# Mutating an antibody against an IS110-like transposase

The target is a Bacteroidota protein with an IS110-like transposase N-terminal domain, and the sequence here may be just one domain of it. The site spans helices, strands and loops, mixing aromatic, aliphatic and charged side chains.

Target sequence: MRTVSGLDVHKDSIFMCILDEQGKKREEKFGVTTREIKRLSSVMHTHYVREVCMESTGIYWIPIWRLLENDFALLLVNPQFLKQLPGRKSDVS

Starting antibody Fv: VH: EVKLQESGPSLVKPSQTLSLTCSVTGDSITDEKISWIRQFPGNRLEYMGFVNRYDYSYYNPSLKSRISITRDTSKNQYYLDLNSVTTEDTAVYYCANASFEYWGQGTTVTVSS VL: DIELTQSPATLSVTPGNSVSISCRASQSLSSEAANHLLFWYQQKSHESPRLLIKYLSTLESGIPSRFSGSGSGTDFTLSINSVETEDLAVYFCQQRVQPVRTFGGGTKLEIK

Here is the predicted structure of the unmutated complex.
């Protein structure tokens, strides 16, 4: 069983969702500065995340990808993935 | 500048475990993610997996039952163990950093009776 | 897994001429952003691979401007404008869209 994270990357923010094996989720918003991305990495590590799905339009994701690829197994995915969480659907992003 | 160097035996018998070491030196060497890549005769490259600063290891599914990638932070060394080798595991083995900007020189391993 | 097929396998060129090397993915990379996770390497005889092009089209530091990368979807190209004798090498493409990185089979560039 494993915990996974999804990142929705925007120009000035990153929306994180961690989903554990029981279907419980944790959501948090981060800035895009190096300090904030390191904080994001620490939070995901603390929750035993090893694989991270990331989505973005444009190029905003590249600096974040460069910092996170050292820490996690990254997958760049279709934007629709992050909105299809288990259980009831939510408009929270 | 980061330098990577692979070391280990050049000849391994079938069914044995291939054990290689990647030694990492340089000014920015703490907590690197290190990947292992091998190159078969005929040039084909295969990504084998990595270990990162959190001691998380990720393996190519084609090797998952036979491979272990670990590290020793006190020595800044990274290890590849490949169990139950066959002649098809004959290749040049490389280690590389996360961005693949730095590669070791490679070490040739022959699996033969 | 995303397989990468390179063509041609071998290419012979006279110095000063330009060449293109093709890399075709077995399936479209998952999004327009993912097209940027296509990388190129140069490998000279008896050397380890050298990163040449990152993120589809960005030259690695120290790589001459005669090299360029482009493409989208399933079709990607490495171009070498005005080939020099030092460009004798095997060239590989790589995708990093999935955690299992895969490489193309290589294209050997020979100098006439």
């Amino acid at each position: 069983m494993r915990t996974v994270s999804g990142l929705d990357v925007h120009k000035d923010s990153i929306f994180m969702c961690i989903l554990d094996e029981q279907g419980k989720k944790r959501e948090e918003k981060f800035g895009v500065t190096t300090r904030e991305i390191k904080r994001l990495s620490s939070v995901m590590h603390t929750h035993y995340v090893r694989e991270v799905c990331m989505e973005s339009t444009g190029i905003y994701w590249i600096p974040i990808w460069r910092l996170l690829e050292n820490d996690f197994a990254l997958l760049l995915v279709n934007p629709q993935f992050l909105k299809q969480l288990p259980g009831r659907k939510s408009d929270v992003s | 500048e980061v330098k990577l160097q692979e070391s280990g035996p050049s000849l391994v018998k079938p069914s044995q475990t291939l054990s290689l070491t990647c030694s990492v030196t340089g000014d920015s060497i703490t907590d690197e993610k290190i990947s292992w890549i091998r190159q078969f005769p005929g040039n084909r490259l295969e990504y084998m997996g990595f270990v990162n600063r959190y001691d998380y290891s990720y393996y190519n599914p084609s090797l998952k039952s036979r491979i272990s990638i670990t590290r020793d932070t006190s020595k800044n060394q990274y290890y590849l163990d490949l169990n139950s080798v066959t002649t098809e595991d004959t290749a040049v083995y490389y280690c590389a950093n996360a961005s693949f900007e730095y590669w070791g020189q490679g070490t040739t391993v022959t699996v033969s009776s | 897994d995303i397989e990468l097929t390179q063509s041609p396998a071998t290419l012979s060129v006279t110095p000063g001429n330009s060449v293109s090397i093709s890399c075709r993915a077995s399936q479209s990379l998952s999004s327009e952003a993912a097209n940027h996770l296509l990388f190129w390497y140069q490998q000279k005889s008896h050397e380890s691979p050298r990163l040449l092009i990152k993120y589809l089209s960005t030259l690695e530091s120290g790589i001459p401007s005669r090299f360029s990368g482009s493409g989208s979807g399933t079709d990607f190209t490495l171009s070498i404008n005005s080939v020099e004798t030092e460009d004798l090498a095997v060239y590989f493409c790589q995708q990093r869209v999935q955690p299992v990185r895969t490489f193309g089979g290589g294209t050997k560039l020979e100098i006439k």

None of these antibodies was made or tested; their structures and binding effects are all predictions. Residues are numbered sequentially along each chain, not by an antibody scheme. Each variant is built on and compared with the incumbent, the best design so far.

1. What happens with serine in place of heavy Tyr54, tyrosine in place of light Ala33 and tryptophan in place of light Leu37? Tyr54, in CDR-H2, hydrogen-bonds to target Ser41 and lies against His45 and Asp71. Both CDR-L1 residues touch target Trp61, and Leu37 also meets Trp65 and Leu76. Predicted binding is far weaker, with no reliable pose. Losing a ring on one side or crowding the other could be responsible.

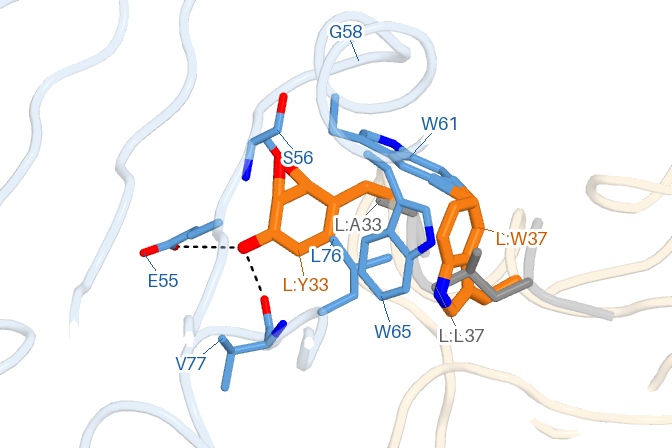
Tyrosine in place of light Ala33 and tryptophan in place of light Leu37 near target Trp61, Trp65 and Leu76, with old side chains gray, new ones orange and target residues blue. Dashes in these pictures mark polar contacts in a single prediction; a bond that most other predictions lack is treated as absent in the text.

2. How does CDR-H2 take tyrosine in place of heavy Phe50, valine in place of Asn52 and glutamine in place of Arg53? Phe50 has no steady contact, Asn52 hydrogen-bonds to the backbone of target Asp71, and Arg53 forms a salt bridge with its side chain. Computed binding goes down, and the pose is uncertain. Valine cannot offer that hydrogen bond, nor glutamine the charge, which may explain it.

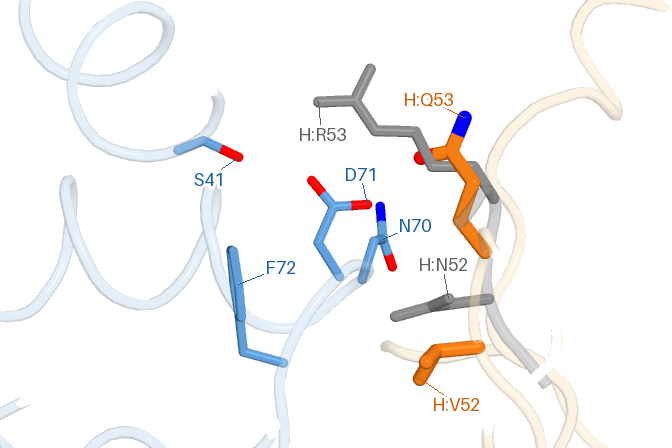
Valine in place of heavy Asn52 and glutamine in place of heavy Arg53, near target Asn70, Asp71 and Phe72.

3. What about aspartate in place of heavy Arg53, histidine in place of heavy Tyr56 and tyrosine in place of light Leu37? The originals meet target Asp71, Arg50 and the patch around Trp61, respectively. This variant is predicted to bind more weakly, with no dependable pose. Putting a negative charge opposite Asp71 is a plausible cause, though it is not isolated.

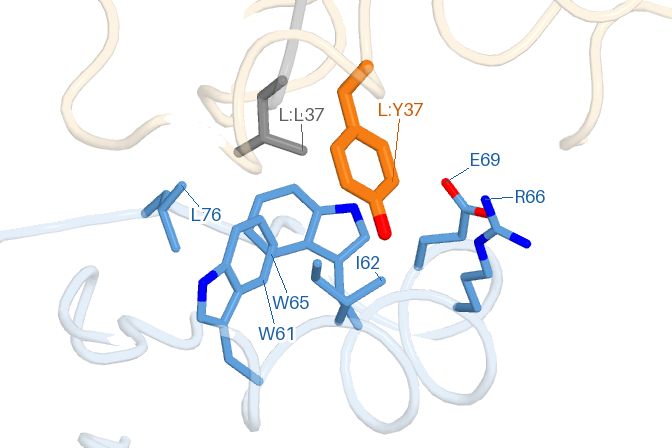
Tyrosine in place of light Leu37, near target Trp61, Trp65 and Leu76.

4. What follows from threonine in place of heavy Tyr54, valine in place of heavy Ala98 and glycine in place of light Ser30? Tyr54 reaches target Ser41, His45 and Asp71, while Ala98 in CDR-H3 grazes Glu69 and Asn70, and Ser30 in CDR-L1 grazes Leu76. Predicted affinity is lower and the placement unclear. Tyr54 has the most contact to lose, making it the likeliest suspect.

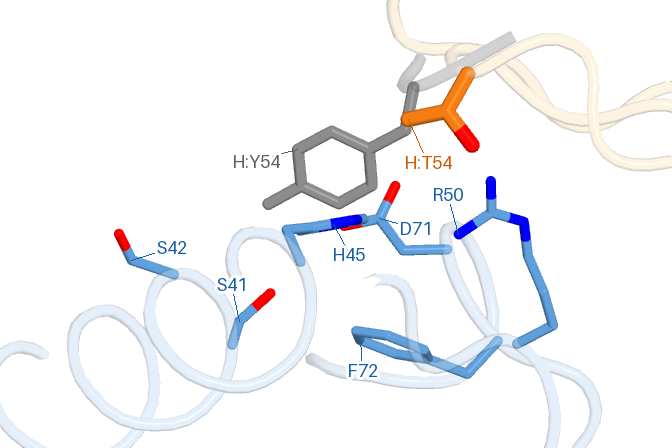
Threonine in place of heavy Tyr54, near target Ser41, His45 and Asp71.

5. Does asparagine in place of heavy Glu32 matter? This CDR-H1 glutamate only brushes target Asn70. The mutation is predicted to be neutral, so the starting design remains the incumbent. Asparagine makes no steady contact, suggesting that the glutamate contributes little.

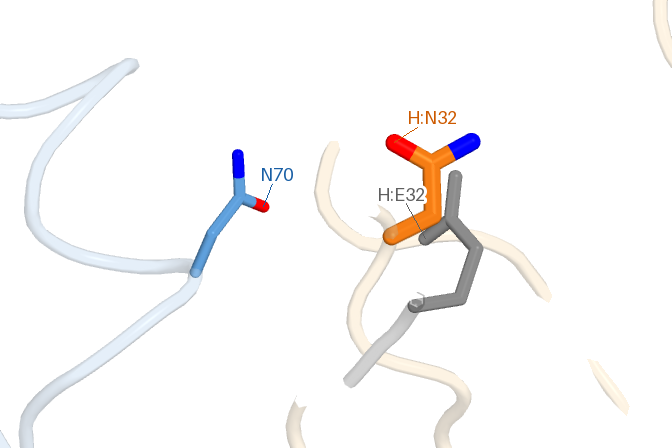
Asparagine in place of heavy Glu32, near target Asn70.

6. What does histidine in place of heavy Tyr56 do alone? The tyrosine rests against target Arg50. Predicted binding is stronger, and this becomes the incumbent. The smaller ring rests against the same arginine, so the contacts do not explain the gain. Evidently a useful mutation can hide in a losing combination such as variant 3.

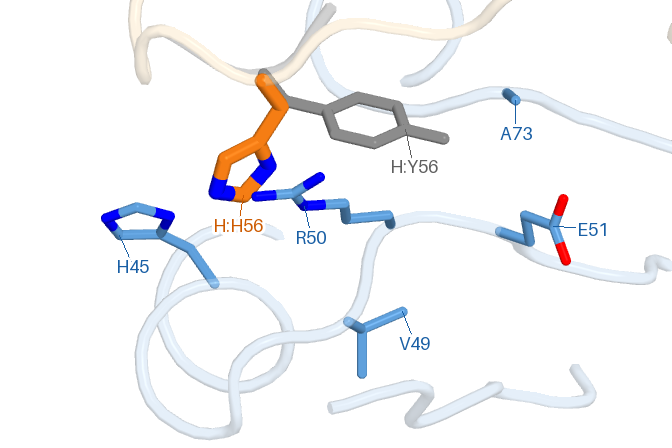
Histidine in place of heavy Tyr56, near target Arg50 and Glu51.

7. How does threonine in place of heavy Asn52 fare? The asparagine touches target Asp71 and hydrogen-bonds to its backbone. Computed binding goes up, and threonine is carried forward. It keeps the bond and, along with heavy Tyr54, now meets target Phe72. The backbones of heavy Lys33 and Arg53 gain hydrogen bonds to target Asn70, although light Arg96 loses its salt bridge to target Glu69. The short, branched side chain probably lets the heavy loops settle closer.

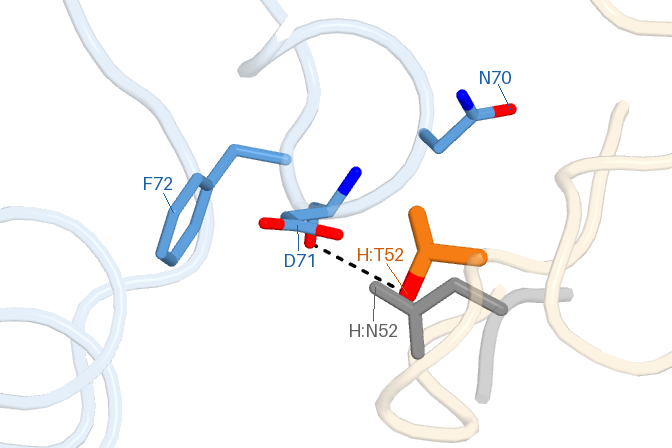
Threonine in place of heavy Asn52, beside target Asn70, Asp71 and Phe72.

8. What is the effect of proline in place of heavy Tyr54? The tyrosine now contacts target Ser41, His45, Asp71 and Phe72. The mutation is predicted to be strongly deleterious, and no trustworthy pose emerges. Proline lacks both the aromatic ring and the hydroxyl, and it may also distort the loop.

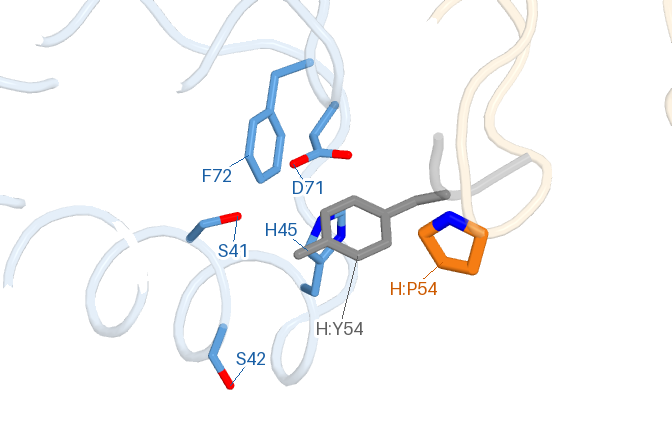
Proline in place of heavy Tyr54, near target Ser41, His45, Asp71 and Phe72.

9. What comes of arginine in place of light Ala34? This CDR-L1 alanine sits against target Leu76. Predicted affinity is about the same, and the incumbent stays. Arginine hydrogen-bonds to the Leu76 backbone and also touches target Val77, but heavy Thr52 and Tyr58 lose their hydrogen bonds to target Asp71 and Glu51. The gains and losses may cancel.

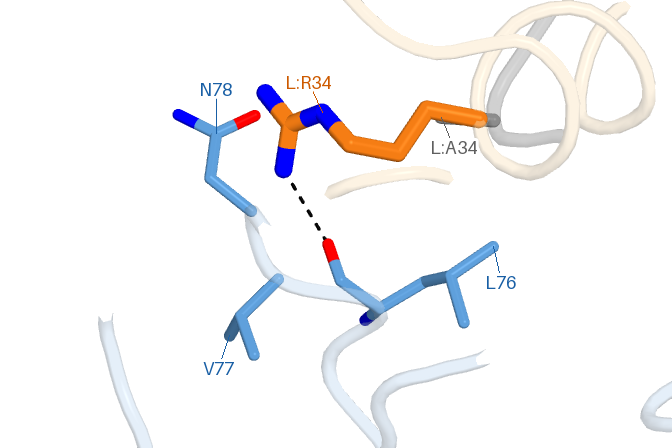
Arginine in place of light Ala34, beside target Leu76, Val77 and Asn78.

10. How does asparagine in place of heavy Tyr54 compare? The tyrosine bonds to target Ser41 and covers His45, Asp71 and Phe72. This variant is predicted to bind much more weakly. Asparagine still touches His45 and finds the Asp71 backbone, but the Ser41 and Phe72 contacts disappear, as does the hydrogen bond from heavy Thr52. A small polar group apparently cannot replace the ring's reach and surface.

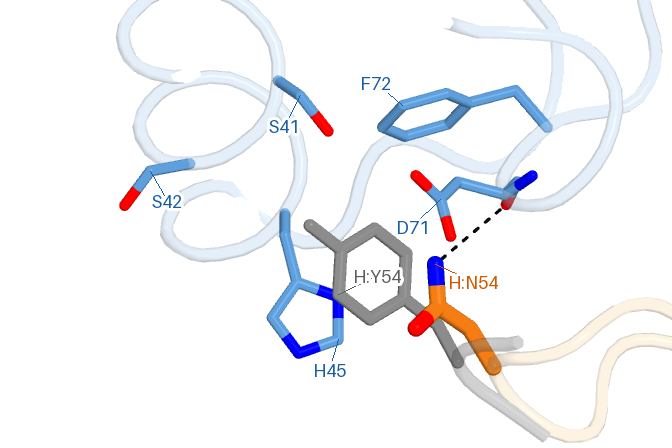
Asparagine in place of heavy Tyr54, near target Ser41, His45, Asp71 and Phe72.

11. What happens on combining lysine in place of heavy Glu32, arginine in place of heavy Lys33 and arginine in place of light Ala34? Glu32 now touches target Asn70, Lys33 hydrogen-bonds to Asn70 and the Glu69 backbone, and Ala34 meets Leu76. Predicted affinity is higher, and all three join the incumbent. Lys32 only skims Asn70, Arg33 keeps the old bonds, and Arg34 bonds to the Leu76 backbone. Heavy Tyr58 switches its hydrogen bond from target Glu51 to the Arg50 backbone. Extra positive charge near target Glu69 and Asp71 may help, but no single mutation can be credited.

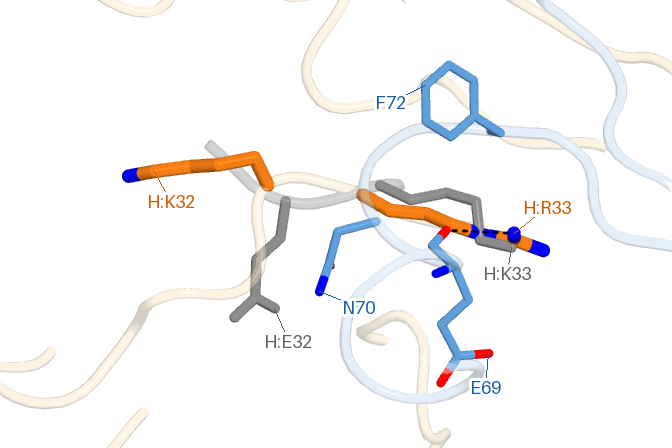
Lysine in place of heavy Glu32 and arginine in place of heavy Lys33, near target Glu69, Asn70 and Phe72.

12. How does this incumbent respond to proline in place of heavy Tyr54? The tyrosine has the same partners as before. Computed binding goes down sharply. Proline makes no steady contact, heavy Thr52 leaves target Phe72, and heavy Arg33 and Arg53 lose their backbone bonds to target Asn70. Arg53 picks up target His45 and heavy Ala98 picks up Asn70, seemingly poor compensation. The tyrosine may help hold its neighbors in position.

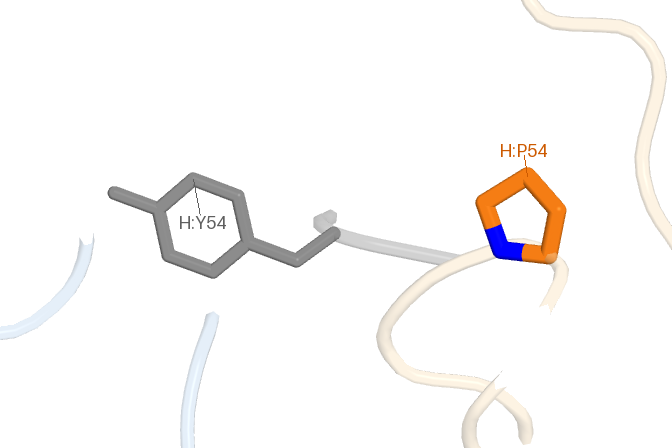
Proline in place of heavy Tyr54, with the old binder laid onto the new pose and no target residue close enough to draw.

13. Does lysine in place of light His36 change things? This CDR-L1 histidine lies against target Ile59 and Trp61. Predicted binding is essentially unchanged, so the mutation is not kept. Lysine touches the same residues, presumably through its hydrocarbon stem, and light Ser30 gains a hydrogen bond to target Asn78 without evident benefit.

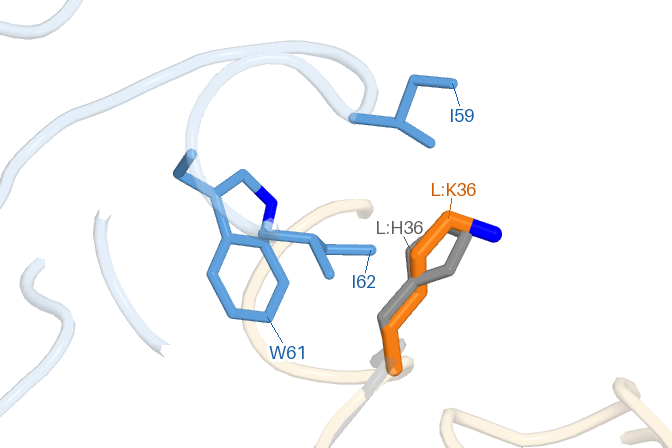
Lysine in place of light His36, beside target Ile59, Trp61 and Ile62.

14. What about going back to asparagine in place of heavy Thr52? Threonine bonds to the target Asp71 backbone and touches Phe72. Predicted affinity is much lower. Asparagine keeps the Asp71 bond, but neither it nor heavy Tyr54 meets Phe72, and the backbone bonds from heavy Arg33 and Arg53 to target Asn70 vanish. New contacts appear with target Phe72, Leu74 and Leu76, from heavy Arg33, light Pro99 and light Val97. The losses mirror the gains of variant 7, suggesting that threonine seats the whole region.

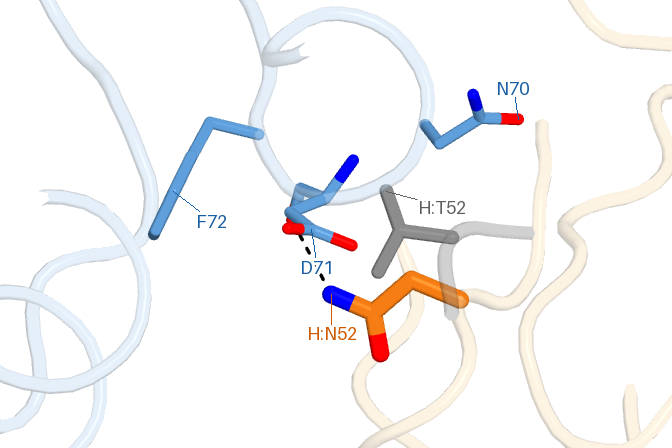
Asparagine in place of heavy Thr52, beside target Asn70, Asp71 and Phe72.

15. What results from tyrosine in place of heavy Thr52, serine in place of Tyr54 and tryptophan in place of His56? Thr52 and Tyr54 share target Asp71 and Phe72, while His56 meets Arg50. The combination is predicted to be strongly deleterious, and its pose is unresolved. Crowding at positions 52 and 56, the missing ring at 54, or both could be to blame.

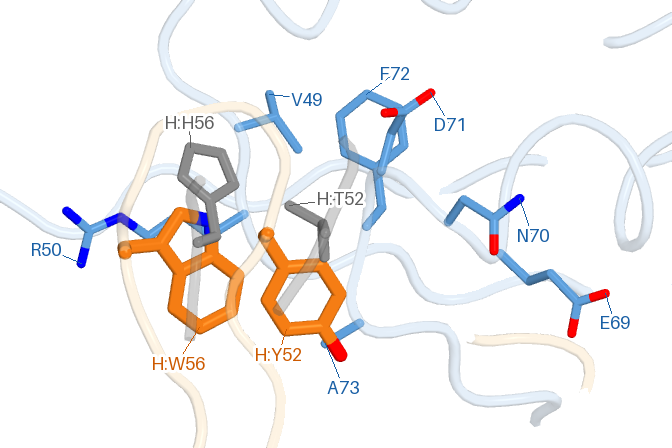
Tyrosine in place of heavy Thr52 and tryptophan in place of heavy His56, near target Arg50, Asp71 and Phe72.

16. What do glycine in place of heavy Asp55, lysine in place of light His36 and proline in place of light Val100 do together? His36 touches target Ile59 and Trp61, while Asp55 in CDR-H2 and Val100 in CDR-L3 have no steady partners. The variant is predicted to bind more tightly and becomes the incumbent. Lys36 keeps the histidine's contacts, the other two make no lasting ones, and light Pro99 leaves target Ala73. Contacts do not explain the gain. Since lysine alone was neutral, glycine or proline may be favoring a suitable loop shape.

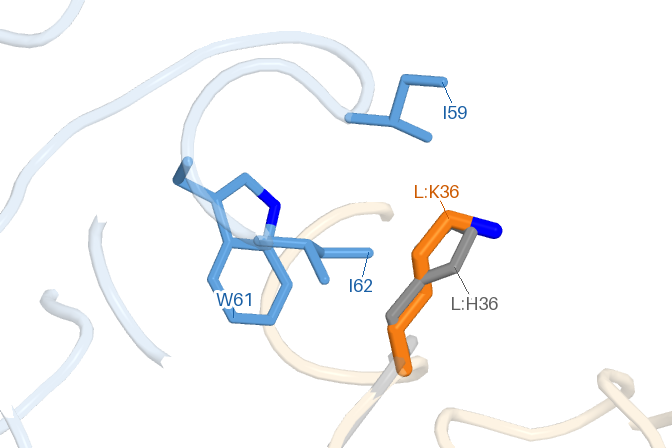
Lysine in place of light His36, near target Ile59, Trp61 and Ile62.

Variant 16 is the best design overall, with a confidently modelled interface and predicted binding far stronger than the starting design's. It carries heavy Lys32, Arg33, Thr52, Gly55 and His56, and light Arg34, Lys36 and Pro100.

Final antibody Fv: VH: EVKLQESGPSLVKPSQTLSLTCSVTGDSITDKRISWIRQFPGNRLEYMGFVTRYGHSYYNPSLKSRISITRDTSKNQYYLDLNSVTTEDTAVYYCANASFEYWGQGTTVTVSS VL: DIELTQSPATLSVTPGNSVSISCRASQSLSSEARNKLLFWYQQKSHESPRLLIKYLSTLESGIPSRFSGSGSGTDFTLSINSVETEDLAVYFCQQRVQPPRTFGGGTKLEIK

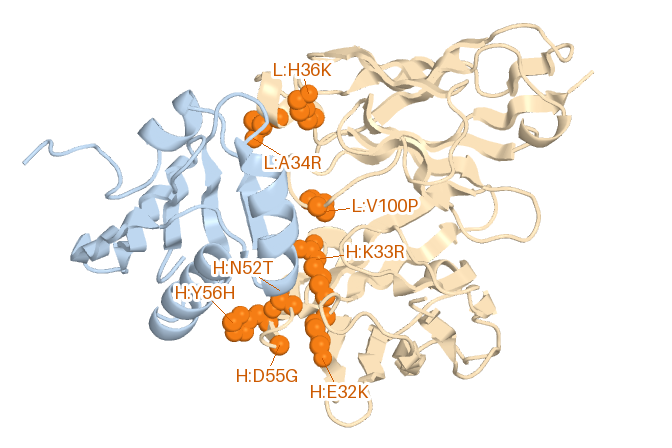
The final complex, with the target pale blue, the binder pale orange and side chains that differ from the start as orange spheres.

So what does this target want? The predictions favor a close fit of the heavy chain against target Glu69 through Phe72. The clearest preferences are a compact threonine at heavy 52, against Asp71 and Phe72, and a tyrosine at heavy 54, reaching Ser41 and His45. Histidine is preferred to tyrosine at heavy 56, beside target Arg50. Positive side chains appear to suit the acidic stretch: heavy Arg53 pairs with Asp71, light Arg101 pairs with Glu69, and heavy Arg33 bonds to the Glu69 backbone.

On the light chain, Ala33, Leu37 and Tyr55 supply nonpolar surface against target Trp61 and its neighbors. Position 36 accepts histidine or lysine, and position 34 alanine or arginine.

The predictions argue most firmly against proline or a small polar residue at heavy 54, and against asparagine at heavy 52. Removing the charge at heavy 53, or putting large aromatics at heavy 52 and 56 or light 33 and 37, also looks unfavorable, though those mutations appear only in combinations.